Q: The target is a bacterial thioredoxin-dependent peroxiredoxin: MLQIGDQAPDFTLKTTTGDSFRLSEQRGQRAIVLYFYPKDDTPGCTAEACSFRDQYQDFQDLGAEVVGVSSDSEASHQKFTQKHRLPFPLLADVGGQVRKLYEVPRALLGLLPGRVTFVIDKEGMIRYIFNSMNRATDHVETAKKVLAELNQA

The starting antibody Fv, numbered sequentially along each chain, is: VH: EVQLVESGGGVVQPGRSLRLSCAASGFGFGSYQDHWVRQAPGKGLEWVAVISKNGDNIYYADSVKGRFTISRDNSKSTLYLQMNNLRAEDTAVYYCAREEIVEVPDSSGYLLSIYYWGQGTLVTVSS VL: QSVLTQPPSVSAAPGQKVTISCSGSSSNIGLFGVSWYQQLPGTAPKLLIYDNSNRPSGIPDRFSGSKSGTSATLGITGLQTGDEADYYCGTWDLRLFGEVFGGGTKLTVL

In silico complex, binder last:
């Protein structure tokens, strides 16, 4: 299992617009809030995405990008993004290979993909891991707290 | 049945070197990090260093940076602490400790808990 | 020396209750789960509490933990003479990028 202090594993996935996102290309540029969520258009995942959206300026001010990951298709992500006007990319992890690479645990005795947020600094280091299925919007508040602490010199 | 057993402690003069070993046995498959933590006589616990399971990530307390090196040999299930340029303030019981990751269904923060401690090995640095 | 602050000592009679405080900051207790360790005289530390309030297998429920803001508390009820030990809090620190411990609290059971 990935731990705080590990280098975040590199990957390439397609974004909502069909462009490629490669995690290692973000190094030296910005911190990444990489959040794994179970499925587009469910109540918890909608609340989480909308909370990231509503606080997106705060993440940009903290020098971070927000990136969501689920096994939904690009088409599903496009609909979810348009419906809720999400300003950040959603990555299509069809087949769940990146979720497996990040060792994201399943929830509800294996019935659902889990909900986990990684805060990755500009050097690509995992600085925080938040695992909560039921407290979906706490992922947003926690990521903000961590980034604020990291920005204090 | 799980065990961590330190060895290699002893009496050394300032400026000399010493290498500590920690043999791990009885542990199953899982994610963990290994630590050295020391305790000067009559004092509290002081964290020294951590190394990840695969050896890729290593961090030191400021008091030992540049003098101590943590390492591991997974084929031998052994953790090491190479201590160079020893000082009187390095006198302590040195514990190796294993931090296992405990997954809970709904947790805030990453659950890093030092579950297992060895018995400790005494290092005395004196003239 | 210690990043986390604990009282140096506490005492109570057998059967009584004590609490031991641990004060930290927004970069440690404010973000990460707090662990508590018991060190009986002449022995290695032993984990009592992890993630603020969880007990490992074999730790009786008279040991409890909680966290509020940047402070944590260990509670011990039904004190026994065998509880006489040093108690340490510990957690991760985001900015120091390492484990930090309290200075320890000596519990005396009178």
């Amino acid at each position: 299992m990935l731990q705080i202090g590990d280098q975040a594993p590199d990957f390439t996935l397609k974004t909502t617009t069909g462009d490629s996102f490669r995690l290692s290309e973000q190094r030296g540029q910005r911190a990444i809030v990489l959040y794994f969520y179970p499925k587009d258009d469910t109540p918890g995942c909608t609340a989480e995405a909308c909370s990231f959206r509503d606080q997106y300026q705060d993440f940009q001010d903290l020098g971070a990008e927000v990136v969501g990951v689920s096994s939904d298709s690009e088409a599903s992500h496009q609909k979810f993004t348009q419906k809720h006007r999400l300003p950040f990319p959603l990555l299509a992890d069809v087949g769940g290979q990146v979720r497996k690479l990040y060792e994201v645990p399943r929830a509800l005795l294996g019935l659902l993909p889990g909900r986990v947020t990684f805060v990755i600094d500009k050097e690509g280091m995992i600085r925080y891991i938040f695992n909560s299925m039921n407290r979906a919007t706490d992922h947003v508040e926690t990521a903000k707290k961590v980034l604020a602490e990291l920005n204090q010199a | 049945e799980v065990q961590l057993v330190e060895s290699g402690g002893g009496v050394v003069q300032p400026g000399r070197s010493l290498r500590l070993s920690c043999a791990a046995s009885g542990f199953g498959f899982g994610s963990y990090q290994d630590h050295w933590v020391r305790q000067a006589p009559g004092k509290g616990l002081e964290w020294v260093a951590v190394i990840s399971k695969n050896g890729d990530n290593i961090y030191y307390a400021d008091s030992v940076k540049g003098r101590f090196t943590i390492s591991r040999d997974n084929s031998k299930s052994t953790l090491y602490l190479q201590m160079n340029n020893l000082r009187a303030e390095d006198t302590a019981v040195y514990y190796c400790a294993r931090e296992e990751i405990v997954e809970v269904p709904d947790s805030s923060g990453y659950l890093l808990s030092i579950y297992y401690w060895g018995q400790g090995t005494l290092v005395t640095v004196s003239s | 020396q210690s990043v986390l602050t604990q009282p140096p000592s506490v005492s109570a009679a057998p059967g009584q209750k004590v609490t031991i405080s641990c004060s930290g900051s927004s970069s440690n207790i404010g973000l990460f789960g707090v662990s508590w360790y018991q060190q009986l005289p002449g022995t290695a530390p032993k984990l009592l509490i992890y993630d603020n309030s969880n007990r490992p297998s074999g730790i009786p429920d008279r040991f409890s933990g909680s966290k509020s803001g940047t402070s944590a508390t260990l509670g011990i009820t039904g004190l026994q003479t065998g509880d006489e030990a040093d108690y340490y809090c510990g957690t991760w620190d985001l900015r120091l990028f390492g484990e930090v411990f309290g200075g320890g609290t000596k519990l005396t059971v009178l």

A: All structures and outcomes here are computed predictions, plausible but unverified by measurement.

Q: How does VH S108Y/Y110M compare with the starting design in predicted affinity?

A: It falls short. Originally, VH Ser108 rests against target Phe130, while VH Tyr110 hydrogen-bonds to the target's Leu2 backbone and touches Gln3, Ile4 and Ile129. Methionine lacks that hydroxyl, but the variant cannot be placed reliably, so the cause is uncertain.

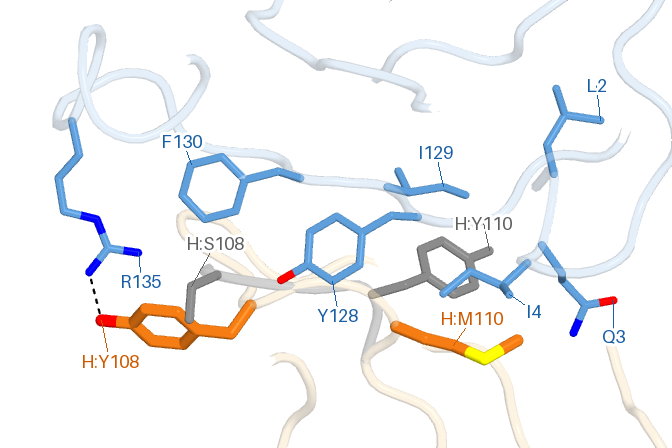
VH S108Y/Y110M, old side chains gray and new orange, with target residues including Leu2, Ile4 and Phe130 in blue. Dashes in these pictures mark polar contacts in a single prediction; some don't hold up in repeat predictions, and the text doesn't count them.

Q: What verdict would you give VH S52R?

A: Favourable; predicted binding goes up. Serine in CDR-H2 only grazes target Gln3. Arginine lies against it, hydrogen-bonds to the Met1 backbone and forms a salt bridge with Asp6. Its reach and charge probably suit this acidic spot. It is carried forward.

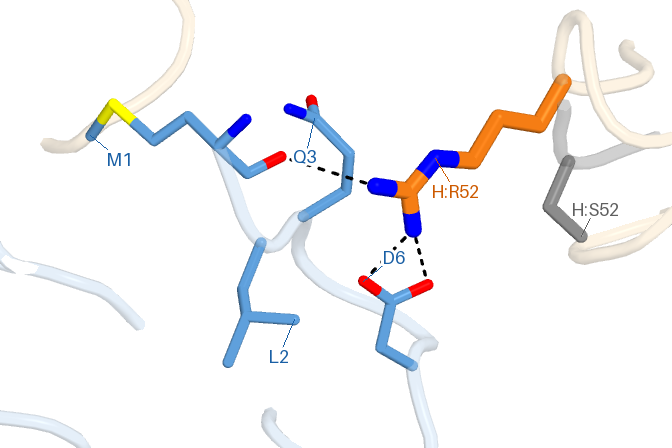
VH S52R with target Met1, Gln3 and Asp6.

Q: Does modelled binding survive VH Y110F with VL L94R?

A: No, it weakens sharply, leaving no dependable pose. Beforehand, VH Tyr110 touches target Ile4, and VL Leu94 sits against target Arg127, Val146, Glu149 and Leu150. Arginine may suit that partly greasy, already arginine-bearing patch poorly, though either substitution could be responsible.

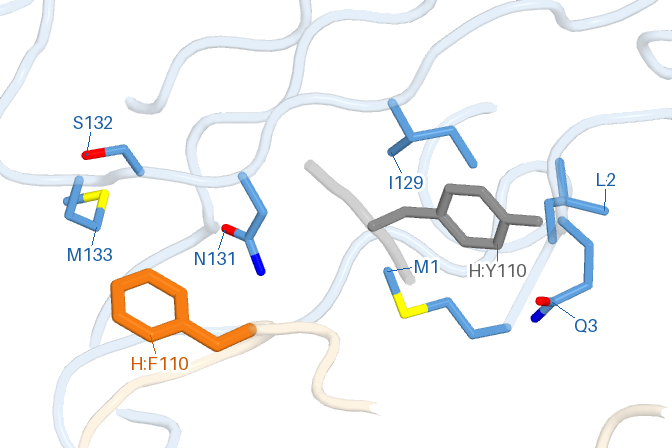
VH Y110F laid onto the earlier pose, near target Met1, Gln3 and Ile129.

Q: How does VH R52S/E103F compare with the best design so far?

A: It is predicted to fall far short, and its placement is unclear. The reversion gives up VH Arg52's salt bridge, probably part of the cost. VH Glu103 previously touches target Pro105; phenylalanine's own effect is unknown.

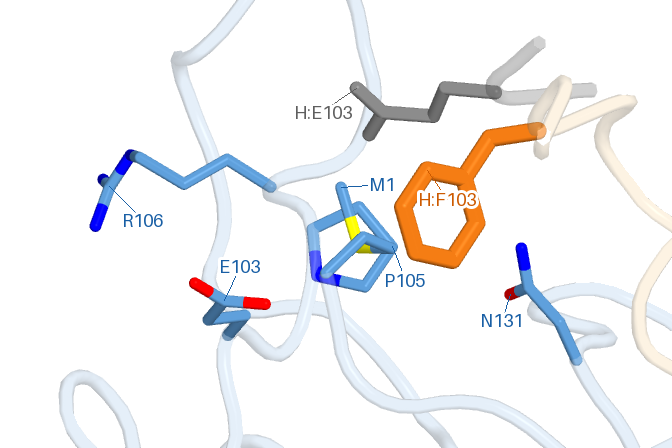
VH E103F near target Met1, Pro105 and Arg106.

Q: What is your verdict on VH P105R with VL S26V?

A: Favourable; computed binding rises, and both stay. VH 105 merely brushes target Asn131 either way. In CDR-L1, valine trades serine's hydrogen bond to target Glu149 for packing against Lys145 and Glu149. It may suit the hydrocarbon stems of those helix residues, but the credit cannot be divided.

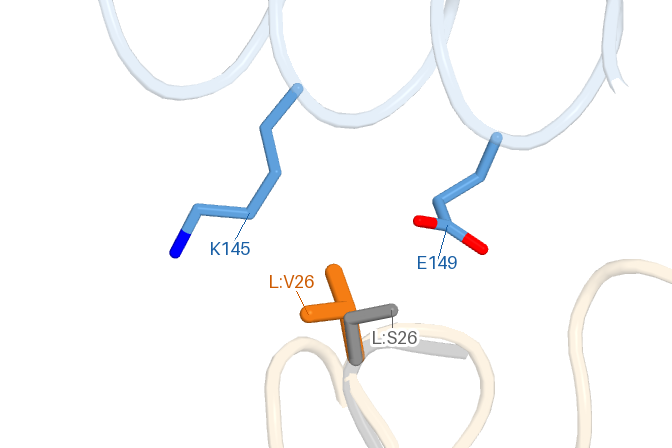
VL S26V with target Lys145 and Glu149.

Q: Does predicted binding survive VL S27I/L31S?

A: No, it drops steeply, with no trustworthy pose. VL Ser27 hardly reaches target Glu149, whereas VL Leu31 nestles against target Tyr128, Lys145 and Val146. Shrinking that leucine plausibly removes hydrophobic packing, although the isoleucine may also hurt.

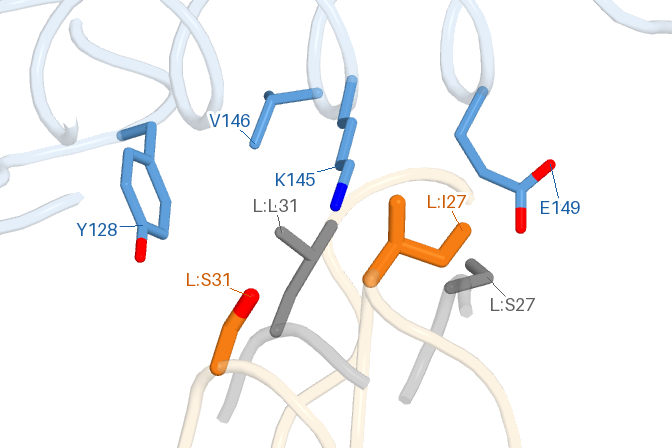
VL S27I/L31S with target Tyr128, Lys145, Val146 and Glu149.

Q: How does VL W92Y compare with the best design so far?

A: It falls short in predicted affinity. Tyrosine in CDR-L3 meets target Ile4, which tryptophan only skims. However, VL Phe97 loses Ile4, and VH Asp106 loses its hydrogen bond to target Ser132. Those losses may outweigh the gain.

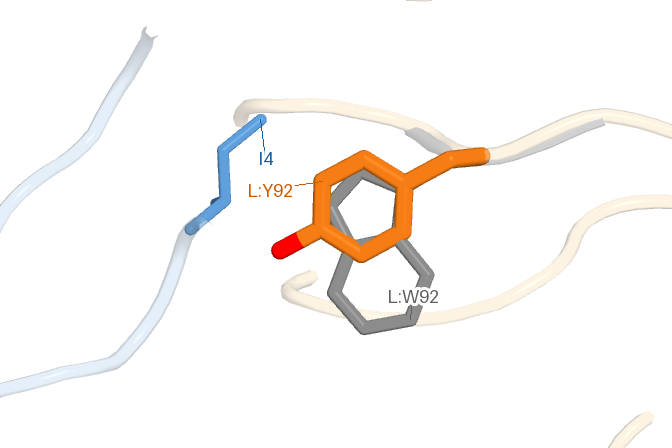
VL W92Y with target Ile4.

Q: What verdict would you give VH R52T?

A: Unfavourable; modelled binding goes down. Short, neutral threonine scarcely reaches target Asp6, forfeiting the salt bridge and the packing on Gln3. A new hydrogen bond from VH Gln33 to target Gln3 apparently cannot compensate.

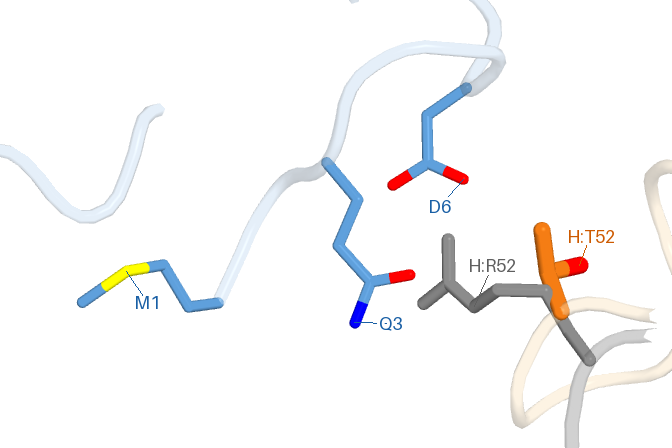
VH R52T with target Met1, Gln3 and Asp6.

Q: Does computed binding withstand VH Y110P with VL L31M?

A: No, it weakens greatly, and the antibody shifts. VL Met31 keeps its backbone hydrogen bond to target Tyr128 but stops packing there. VH 110 moves from target Ile129 to Met1, and VH Asp106 loses target Ser132 and Arg135. Proline may distort CDR-H3, though its effect is not isolated.

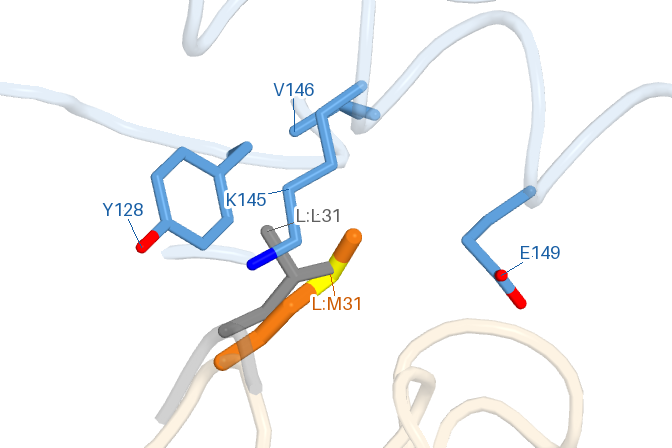
VL L31M with target Tyr128, Lys145, Val146 and Glu149.

Q: Where does VH R52H/S108W stand against the best design so far?

A: Far below it in predicted affinity, without a reliable pose. Mostly neutral histidine is unlikely to preserve the salt bridge to target Asp6. Tryptophan may also crowd a site where VH Ser108 just grazes target Tyr128.

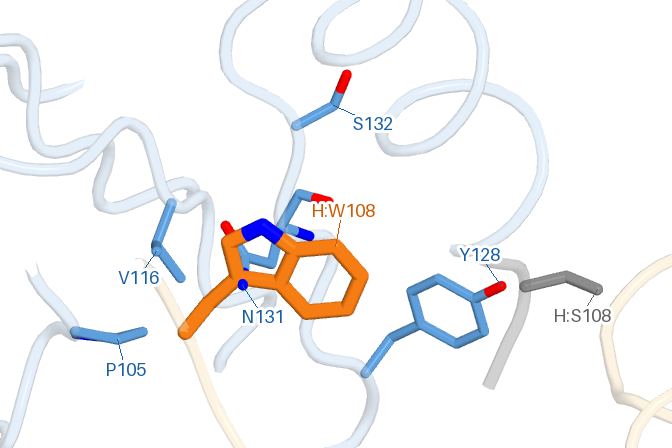
VH S108W laid onto the earlier pose, near target Pro105, Tyr128 and Asn131.

Q: And your verdict on VH D106P/Y110F?

A: Unfavourable; predicted binding declines. VH Asp106 hydrogen-bonds to target Ser132 and pairs with Arg135; proline does neither. The pose shifts, with VH Phe110 meeting target Met1 instead of Ile129. Lost polar contacts may contribute, but the substitutions cannot be separated.

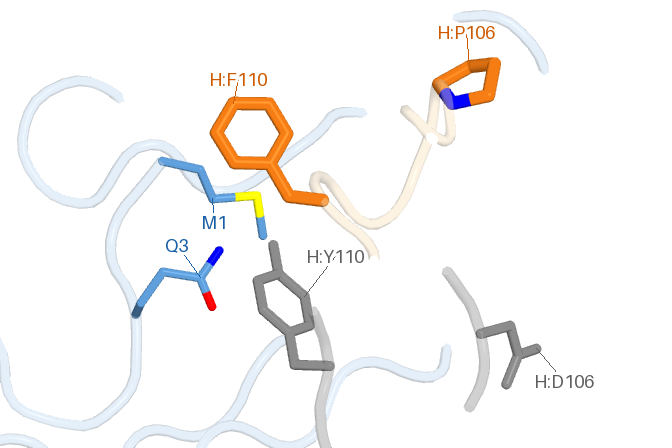
VH D106P/Y110F near target Met1 and Gln3, with the old binder laid onto the new pose.

Q: Does modelled binding survive VH L111F with VL S27D?

A: No, it weakens severely, and the pose becomes uncertain. VH Leu111 lies against target Gln3, where a ring may fit badly. Aspartate replaces a serine at the fringe of target Glu149, so charge repulsion is also possible.

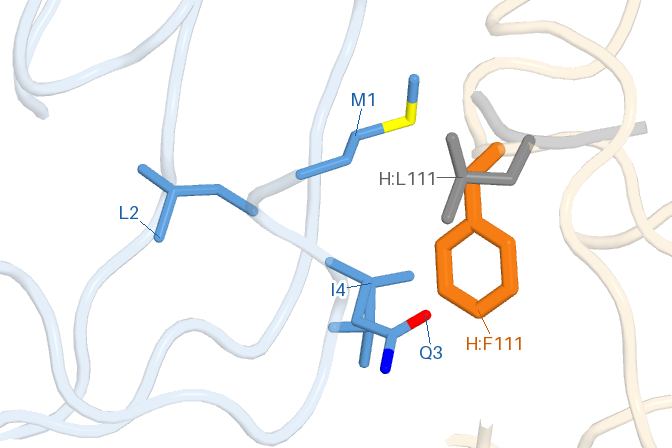
VH L111F near target Met1, Leu2, Gln3 and Ile4.

Q: How does VH E99S with VL W92Y compare with the best design so far?

A: It is predicted to outperform it, and both are kept. VL Tyr92 again takes over target Ile4 from VL Phe97, while VH Gln33 gains a hydrogen bond to target Gln3 and VH Ile101 touches Met1. Since W92Y alone loses ground, E99S appears to make the difference. Neither residue at VH 99 steadily touches the target, so the effect is presumably indirect.

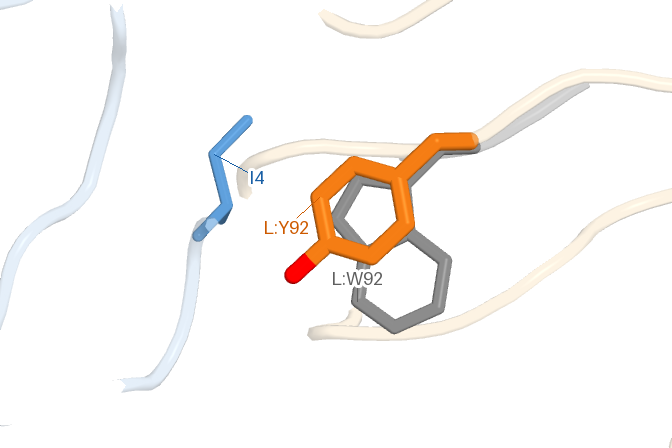
VL W92Y with target Ile4.

Q: What verdict would you give VH N57L with VL F97Q?

A: Neutral; computed binding is about flat, and neither is adopted. Leucine keeps asparagine's contact with target Gly5 but loses hydrogen bonds to Gln3 and Asp6. Glutamine retains target Arg127 but loses Met125. A new hydrogen bond from VH Arg52 to target Gln3 may partly compensate.

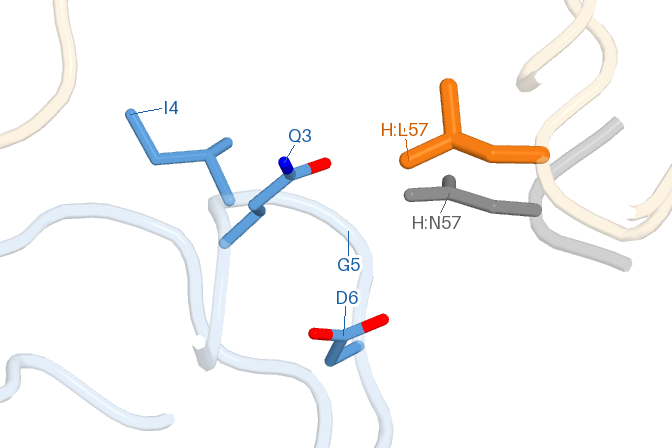
VH N57L with target Gln3, Gly5 and Asp6.

Q: Does predicted binding survive VH L112T with VL E99R?

A: Yes, and it improves, so both stay. Neither position steadily contacts the target, before or after. Elsewhere, VH Arg52 replaces VH Gln33 in hydrogen-bonding to target Gln3, and VL Ser27 settles against target Glu149. The contacts do not clearly explain the gain.

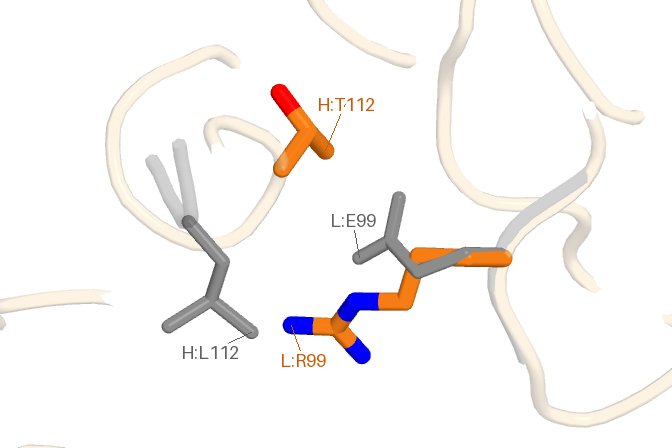
VH L112T and VL E99R, with the old binder laid onto the new pose and no target residue close enough to draw.

Q: Which design is best overall?

A: This last one, predicted to bind far better than the start, combines VH S52R/E99S/P105R/L112T with VL S26V/W92Y/E99R: VH: EVQLVESGGGVVQPGRSLRLSCAASGFGFGSYQDHWVRQAPGKGLEWVAVIRKNGDNIYYADSVKGRFTISRDNSKSTLYLQMNNLRAEDTAVYYCARSEIVEVRDSSGYLTSIYYWGQGTLVTVSS VL: QSVLTQPPSVSAAPGQKVTISCSGSVSNIGLFGVSWYQQLPGTAPKLLIYDNSNRPSGIPDRFSGSKSGTSATLGITGLQTGDEADYYCGTYDLRLFGRVFGGGTKLTVL

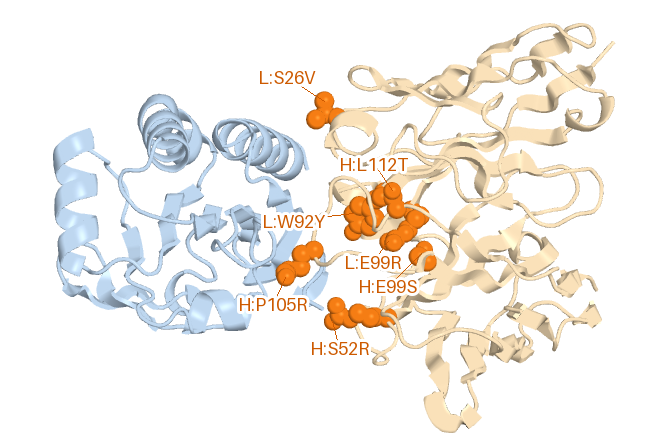
The final complex, target pale blue and binder pale orange, with changed side chains as orange spheres.

Q: What does this target want from a binder?

A: Most clearly, the predictions favor a long, positive side chain at VH 52, reaching target Met1, Gln3 and Asp6. VH Asn57 and Tyr59 add hydrogen bonds nearby. In the final model, VH Arg105 and Ser107 hydrogen-bond to the backbones of target Glu103 and Ile129, respectively.

They also favor hydrophobic packing from VL: Leu31 and Leu94 around target Arg127, Tyr128 and Val146, Val26 against the helix, and aromatic Phe32 and Tyr92 on target Ile4. VL Arg95 pairs with target Glu149.

Short, neutral residues at VH 52 look best avoided. So, less certainly, do bulky rings at VH 108 and replacements of VH Tyr110, VL Leu31 or VL Leu94, which fare poorly but appear only in pairs.